# Fitting a minibinder around a leucine of a DUF2147 protein

A leucine sits in a hydrophobic loop of this target, a DUF2147 domain-containing protein from an Alphaproteobacteria bacterium, with arginines and glutamates nearby. A 65-residue minibinder is modelled against that site. All structures and binding effects here are computed, and only experiments could confirm them.

Target: MRAFSRLLIALCAVTQSAAAQPGASPEGRWLTERKHGIVEIYRCGADGTLCGRLVWFRIEQGDTNTQGVDLHNPDPARRNRSLCGLVFMTGFKPAAANVWEQGELYDPESGHTYHGTINLQPDGTLRLRGYIGIPLLGESNVWTRHIGPVPPCPNH

Starting binder: MKKEDYIKEVEELGKGYPGFKLEKITDKVYFMKFVYDGNNYFVYTYFDEDDEVEKMAVNIEPVKQ

Predicted complex (target, then binder):
């Protein structure tokens, strides 16, 4: 019978930290739904406005953007900018608990800009919705939190 | 975006739009309609062979008085 040992184990295990940060903040690093990028979400305004930058991305065989640059940007002067470190999410304002709205979402693959909404979901994932005009005319992607080191961008 | 997630999300968001209806046309094509800002919206959403959203075709018409 190990009832006494379990009491001692419980006393010794009191140091388990709050490393389990249950949905407290959308800030941090996120793996995109298709696993083609890692995004760092950070606070960029005192009012709690969020921004996001691409900190890693994948280049695959057959991709037309073999240099990892902002190839389809509507401004020709910006097309040679690296996707590594690109700030493509701006202006996501707090709207409710776990909800940020009115964001601007730039998609470097298409060169188009969309309205954006972020929802931090109860399961700890992050739902990003990009839309044109109204939220119903859009798509959502679910991102999972990335723990650990970020690999170097392929175009270093 | 996977088809299952698309359906779930637009059904939830659609609750806020007058006249919202979502219909399955085929396994790879869904249709929705709703009213917004005095206009009727008619949307066909197409899914590829992997059941991911491929495109949306939108037609907008004023609501008749």
């Amino acid at each position: 019978m190990r009832a006494f040992s379990r009491l001692l184990i419980a006393l010794c295990a009191v140091t388990q930290s709050a490393a389990a940060q249950p949905g407290a903040s959308p800030e941090g690093r996120w793996l995109t739904e298709r696993k083609h990028g890692i995004v760092e979400i950070y606070r960029c305004g005192a009012d709690g406005t969020l921004c996001g930058r691409l900190v890693w991305f994948r280049i695959e065989q057959g991709d037309t953007n073999t240099q990892g640059v902002d190839l389809h940007n509507p401004d020709p002067a910006r097309r040679n900018r690296s996707l590594c470190g690109l700030v493509f999410m701006t202006g996501f304002k707090p709207a409710a608990a776990n909800v940020w709205e009115q964001g601007e979402l730039y998609d470097p693959e298409s060169g188009h800009t969309y309205h954006g909404t972020i929802n931090l979901q109860p399961d700890g994932t992050l739902r990003l919705r990009g839309y044109i005009g109204i939220p119903l005319l859009g798509e959502s992607n679910v991102w999972t939190r990335h723990i650990g080191p970020v690999p170097p961008c392929p175009n270093h | 975006m996977k088809k299952e997630d698309y359906i779930k999300e637009v059904e939830e968001l659609g609750k806020g739009y007058p006249g919202f209806k979502l219909e399955k046309i085929t396994d790879k094509v869904y249709f929705m309609k709703f009213v917004y800002d005095g206009n009727n919206y008619f949307v066909y959403t197409y899914f590829d062979e992997d059941d991911e959203v491929e495109k949306m075709a939108v037609n907008i018409e004023p609501v008749k008085q």

The leucine is the target's Leu136, flanked by Ile134, Pro135 and Leu137. The target's Arg127, Arg129 and Gly138 through Asn141 lie in strands, Glu33 and Arg34 in a loop. Mutations always refer to the binder. Each variant is built on and compared with the reference, the best design so far.

## Methionine 1 to glutamate, methionine 32 to valine

Met1, at the binder's N-terminus, rests against the target's Glu139 and Ser140; Met32, in strand 2, meets Leu136. The variant comes out behind in the prediction and cannot be placed reliably. Glutamate may be repelled by Glu139, and valine may fall short of Leu136.

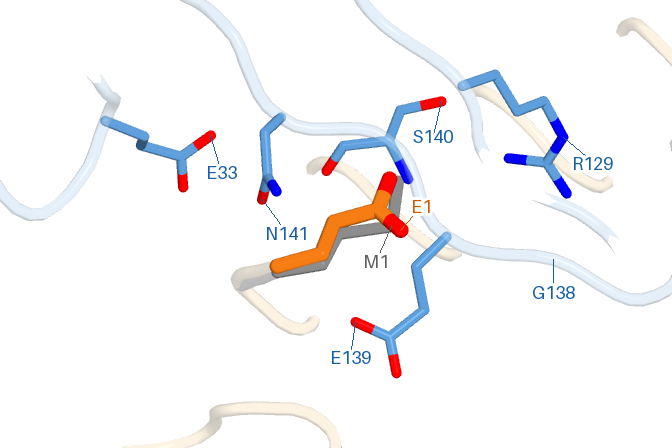
Methionine 1 to glutamate, overlaid on the reference pose near Glu139 and Ser140, with the old side chain gray, the new one orange and target residues blue. Only one of the repeated predictions is pictured each time, with dashes for its possible hydrogen bonds; only those that persist from model to model count as bonds in the text.

## Lysine 2 to glutamine, leucine 13 to tryptophan, tyrosine 36 to phenylalanine

Lys2 has no lasting contact. Leu13, in the first helix, leans on the target's Arg129, and Tyr36, in strand 2, on Ile134. Predicted affinity decreases sharply, and the pose becomes uncertain. Tryptophan may be too bulky here, though the lost tyrosine hydroxyl could also matter.

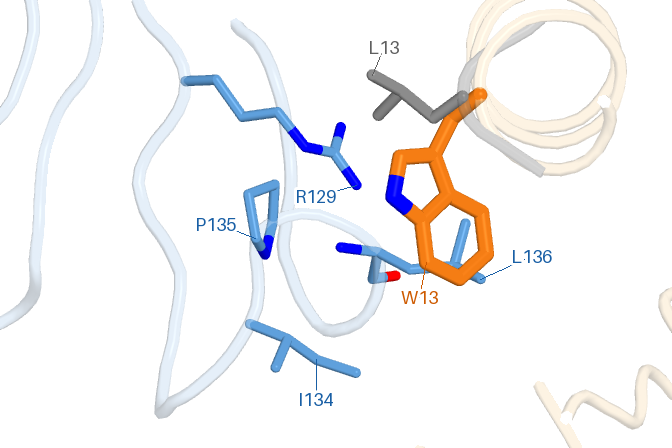
Leucine 13 to tryptophan, overlaid on the reference pose near Arg129 and Leu136.

## Glycine 19 to lysine, tyrosine 44 to histidine

Neither the loop residue Gly19 nor Tyr44, in strand 3, engages the target. Predicted binding is about the same, and the reference stays. Both replacements remain off the interface, while the binder's Glu52 replaces its Asp5 as the like charge near the target's Glu33.

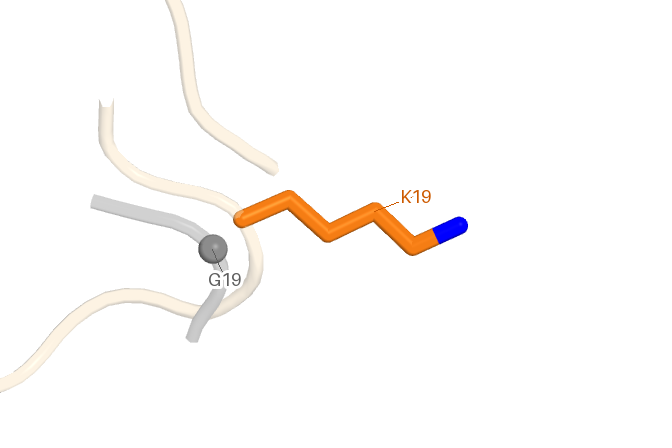
Glycine 19 to lysine, with no target residue close enough to draw.

## Glycine 14 to alanine, tyrosine 36 to leucine, tyrosine 41 to phenylalanine

The helical Gly14 grazes the target's Leu136, Tyr36 covers Ile134, and Tyr41, in strand 3, covers Leu137. This variant is expected to be a weaker binder and has no dependable pose. Altering both tyrosines may loosen the fit around the loop, or alanine may crowd it.

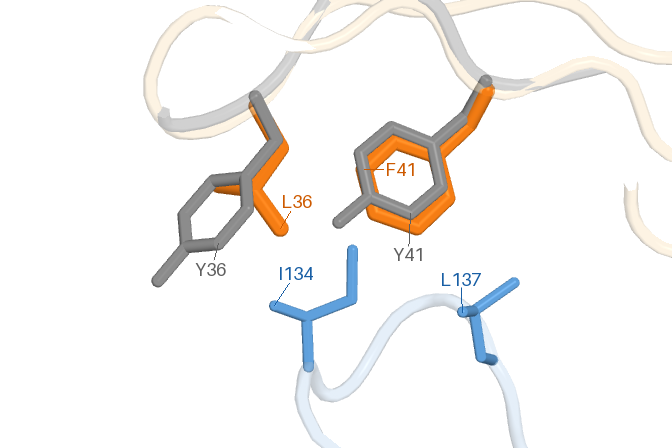
Tyrosine 41 to phenylalanine and tyrosine 36 to leucine, overlaid on the reference pose beside Ile134 and Leu137.

## Glycine 14 to asparagine, phenylalanine 34 to histidine

Gly14 skims the target's Leu136, while Phe34, in strand 2, spans Ile134, Leu136 and Leu137. By the model, the variant is far less likely to bind, and its placement is unresolved. Polar groups would probably shed water here without finding hydrogen-bond partners.

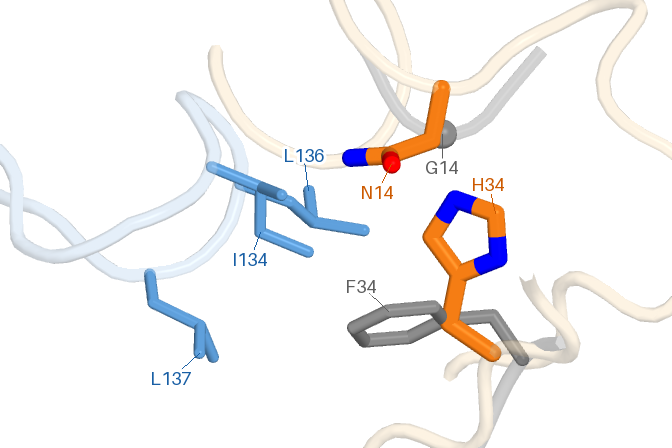
Phenylalanine 34 to histidine and glycine 14 to asparagine, overlaid on the reference pose by Ile134, Leu136 and Leu137.

## Phenylalanine 20 to tyrosine, methionine 56 to arginine

Phe20 reaches from a loop to the target's Leu136; Met56, in strand 4, brushes Gly138 and Glu139. The pair is predicted to weaken binding, and no trustworthy pose emerges. Again, added polarity beside the hydrophobic loop is a plausible cause.

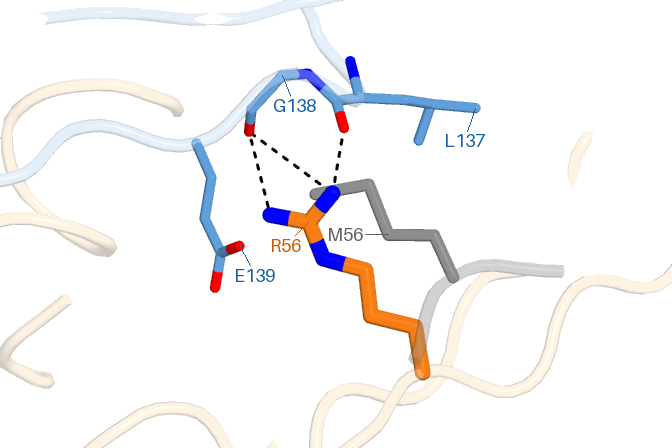
Methionine 56 to arginine near Leu137, Gly138 and Glu139.

## Methionine 1 to valine, phenylalanine 34 to leucine

Met1 lies against the target's Glu139 and Ser140, and Phe34 against Ile134, Leu136 and Leu137. Predicted affinity decreases. Val1 makes only glancing contacts, and Leu34 retains just Leu136, suggesting that the smaller side chains cover too little surface.

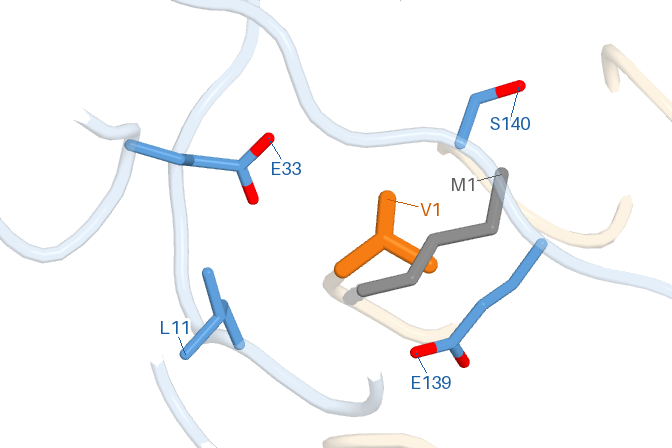
Methionine 1 to valine near Glu33, Glu139 and Ser140, with the old binder overlaid on the new pose.

## Leucine 13 to methionine, glutamate 52 to tyrosine

Leu13 contacts the target's Arg129, and Glu52, in a loop, just reaches Arg34. The variant comes out far ahead in the prediction and becomes the reference.

Met13 keeps Arg129 and adds Pro135 and Leu136, while Tyr52 lies against Glu33 and Arg34. Elsewhere, the binder's Asp48 forms a salt bridge with Arg34, and its Met1 backbone hydrogen-bonds to Glu139 and Asn141. Flexible methionine probably follows the loop better than branched leucine, and tyrosine offers a broad surface without a negative charge beside Glu33. Their shares cannot be separated.

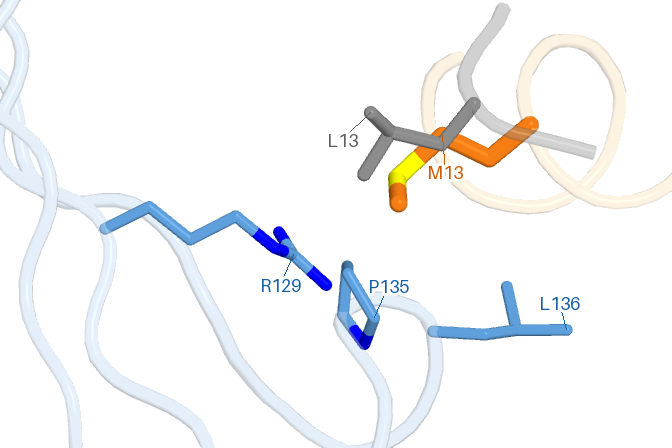
Leucine 13 to methionine beside Arg129, Pro135 and Leu136.

## Methionine 13 to aspartate, methionine 32 to arginine, tyrosine 52 to glutamate

Met13 touches the target's Arg129, Pro135 and Leu136, Met32 touches Leu136, and Tyr52 touches Glu33 and Arg34. A much weaker binder is expected. Asp13 and Glu52 form salt bridges with Arg129 and Arg34 respectively, and Arg32 hydrogen-bonds to the Leu136 backbone. These apparently cannot repay the lost nonpolar packing and the loss of Met1's backbone hydrogen bonds.

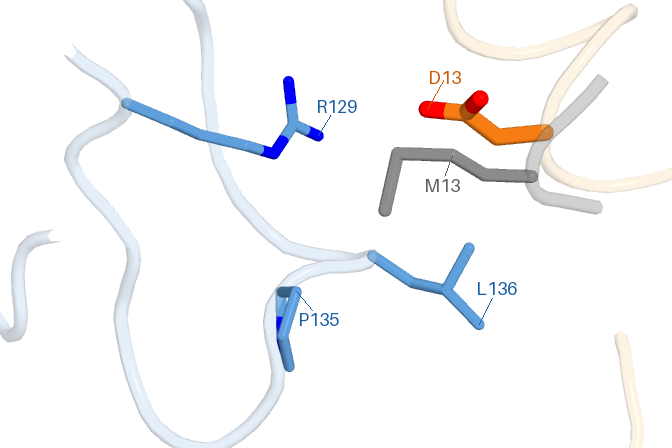
Methionine 13 to aspartate beside Arg129, Pro135 and Leu136.

## Glutamate 9 to lysine, valine 53 to leucine

Glu9, in the first helix, forms salt bridges with the target's Arg127 and Arg129 and a hydrogen bond with Ser140. Val53, in a loop, meets Glu139. Predicted affinity falls steeply. Leu53 keeps its contact, but Lys9 trades all three partners for the backbone of Leu136 and Gly138. Reversing the charge opposite two arginines is the likelier cause.

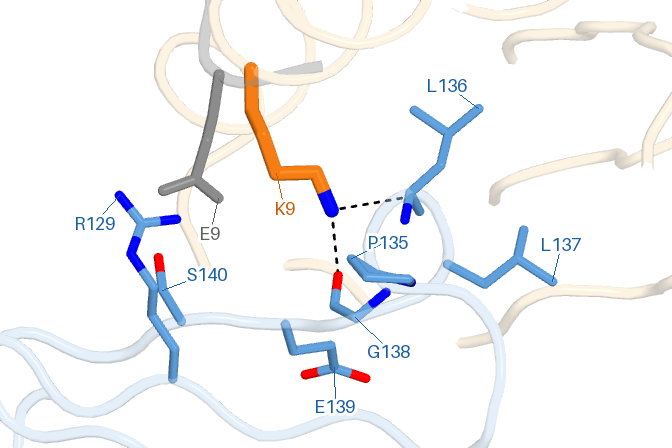
Glutamate 9 to lysine near Arg129, Leu136, Gly138 and Ser140.

## Lysine 28 to tyrosine, methionine 32 to leucine, tyrosine 52 to glutamate

Lys28 sits in a loop off the interface, Met32 meets the target's Leu136, and Tyr52 covers Glu33 and Arg34. The variant comes out far behind in the prediction. Tyr28 finds no partner, and Leu32 hardly reaches Leu136. Glu52 pairs with Arg34 but sits near the like-charged Glu33, while Asp48's salt bridge and Met1's backbone hydrogen bonds disappear. Thinner packing and repulsion may both contribute.

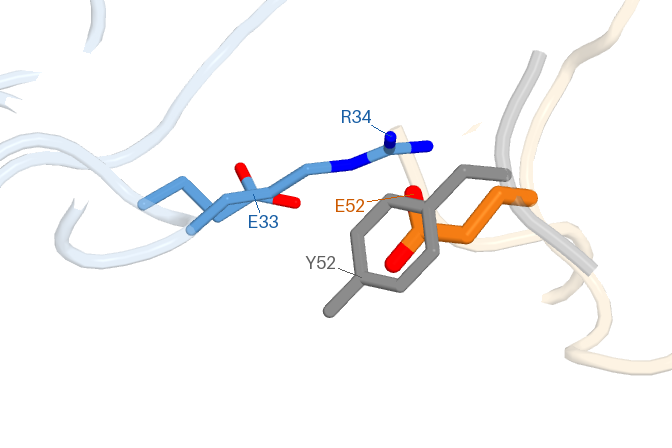
Tyrosine 52 to glutamate beside Glu33 and Arg34.

## Methionine 32 to phenylalanine, methionine 56 to leucine

Met32 contacts the target's Leu136, and Met56 now lies along Leu137 and Gly138. Predicted affinity increases, and both mutations enter the reference. Phe32 holds Leu136, Leu56 holds Leu137, and the binder's Tyr6 comes against Glu139. The contacts change little, but these less flexible hydrophobic side chains may form a firmer seat for the loop.

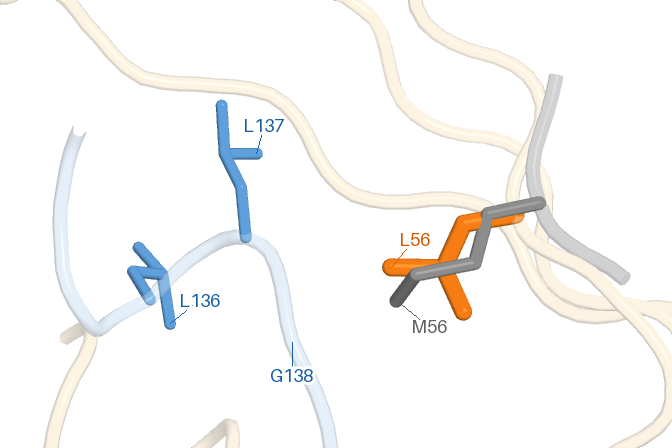
Methionine 56 to leucine near Leu136, Leu137 and Gly138.

## Tyrosine 6 to aspartate, glutamate 9 to aspartate, phenylalanine 34 to tyrosine

The helical Tyr6 rests on the target's Glu139, Glu9 links Arg127, Arg129 and Ser140, and Phe34 spans Ile134, Leu136 and Leu137. Together the mutations are predicted to weaken binding greatly. The pose shifts: Asp6 loses contact, Asp9 keeps only Arg127, and Tyr34 lets go of Leu137. Aspartate seems too short to serve all of glutamate's partners, though any of these losses could matter.

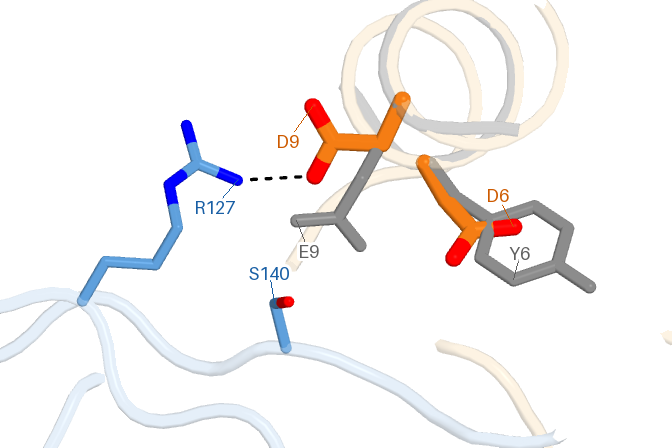
Glutamate 9 and tyrosine 6 to aspartate near Arg127 and Ser140, with the old binder overlaid on the new pose.

## Methionine 1 to tyrosine, valine 53 to histidine, leucine 56 to phenylalanine

Met1 touches the target's Ser140 and hydrogen-bonds through its backbone to Glu139. Val53 meets Glu139, and Leu56 meets Leu137. The variant is less likely to bind, by the model. Tyr1 moves its backbone hydrogen bond to Glu33 and spreads over Ser140 through Val142, His53 hydrogen-bonds to Glu139, and Phe56 adds Gly138 and the target's own Met1. These fuller contacts do not explain the decline.

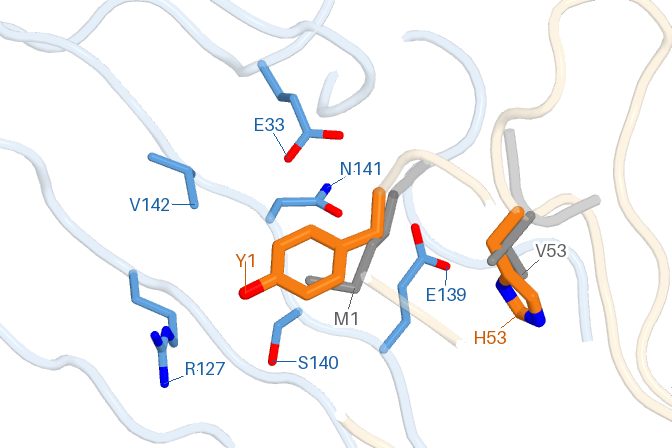
Methionine 1 to tyrosine and valine 53 to histidine near Glu33 and Glu139 through Val142, with the old binder overlaid on the new pose.

## Glutamate 9 to lysine, phenylalanine 34 to tyrosine, leucine 56 to tryptophan

Glu9 ties together the target's Arg127, Arg129 and Ser140, while Phe34 and Leu56 cover the hydrophobic loop. Predicted affinity drops heavily, with no reliable pose. Charge reversal is again a suspect, perhaps compounded by crowding around Leu137.

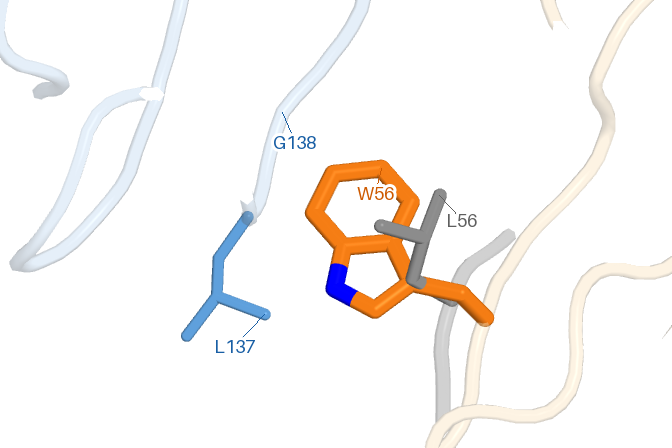
Leucine 56 to tryptophan, overlaid on the reference pose by Leu137 and Gly138.

## Glutamate 4 to aspartate, valine 10 to threonine, tyrosine 30 to glutamate

In the first helix, Glu4 has no steady partner and Val10 only grazes the target's Leu136. Tyr30, in strand 2, is off the interface. This variant is expected to be a stronger binder and takes over as the reference. Thr10 still just grazes Leu136, and neither acid engages the target. The binder's Met1 gains a backbone hydrogen bond to Glu33, but the mutated residues' own contacts offer no explanation.

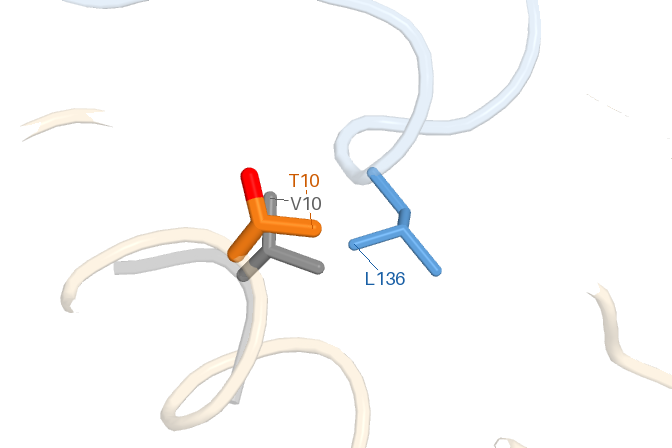
Valine 10 to threonine near Leu136.

## Glutamate 11 to lysine, tyrosine 36 to histidine

The helical Glu11 makes no lasting contact, and Tyr36 lies on the target's Ile134. Predicted binding is essentially unchanged, so the reference stands. Lys11 stays clear and His36 keeps Ile134, suggesting that this position accepts a smaller polar ring.

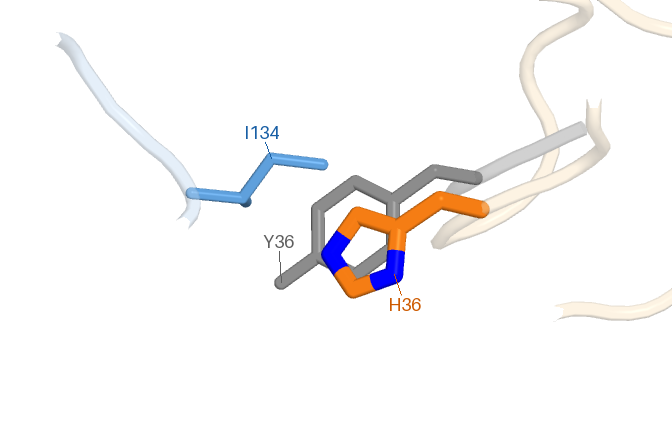
Tyrosine 36 to histidine beside Ile134.

## What the predictions favor

The best design carries Asp4, Thr10, Met13, Glu30, Phe32, Tyr52 and Leu56. It comes out far ahead of the start in the prediction, with a confidently modelled interface.

Final binder: MKKDDYIKETEEMGKGYPGFKLEKITDKVEFFKFVYDGNNYFVYTYFDEDDYVEKLAVNIEPVKQ

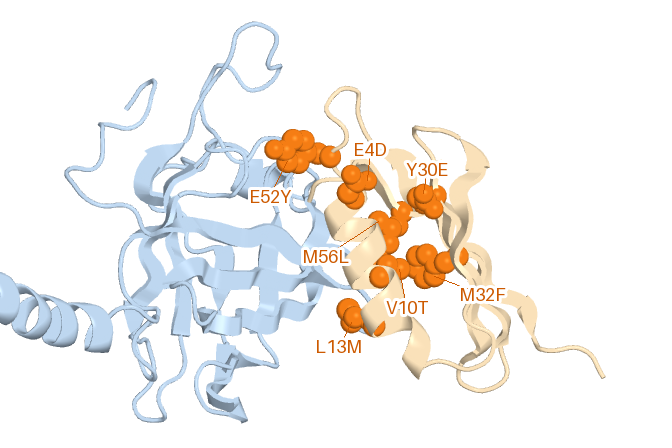
The final complex, with the target pale blue, the binder pale orange and side chains that differ from the start as orange spheres.

Since mutations always came in groups, each preference is an inference. The predictions favor a hydrophobic enclosure for the target's Leu136, built from the binder's Met13, Tyr17, Phe20, Phe32 and Phe34. Phe34 also reaches Ile134 and Leu137. A ring at binder position 36, tyrosine or histidine, covers Ile134, while Tyr41, Leu56 and Val58 cover Leu137.

Around that core, they favor a full-length glutamate at binder position 9 for the target's Arg127, Arg129 and Ser140. The binder's Tyr52 suits Glu33 and Arg34, with Asp48 and Asp50 supplying salt bridges to Arg34. Its Tyr6 and Val53 rest on Glu139, and its Met1 backbone hydrogen-bonds to Glu33, Glu139 and Asn141.

The predictions argue against shortening or reversing the charge of Glu9, replacing Phe34, shrinking position 32, putting very bulky rings at 13 or 56, and trading packing at 13, 32 or 52 for charges, even where those charges find a partner.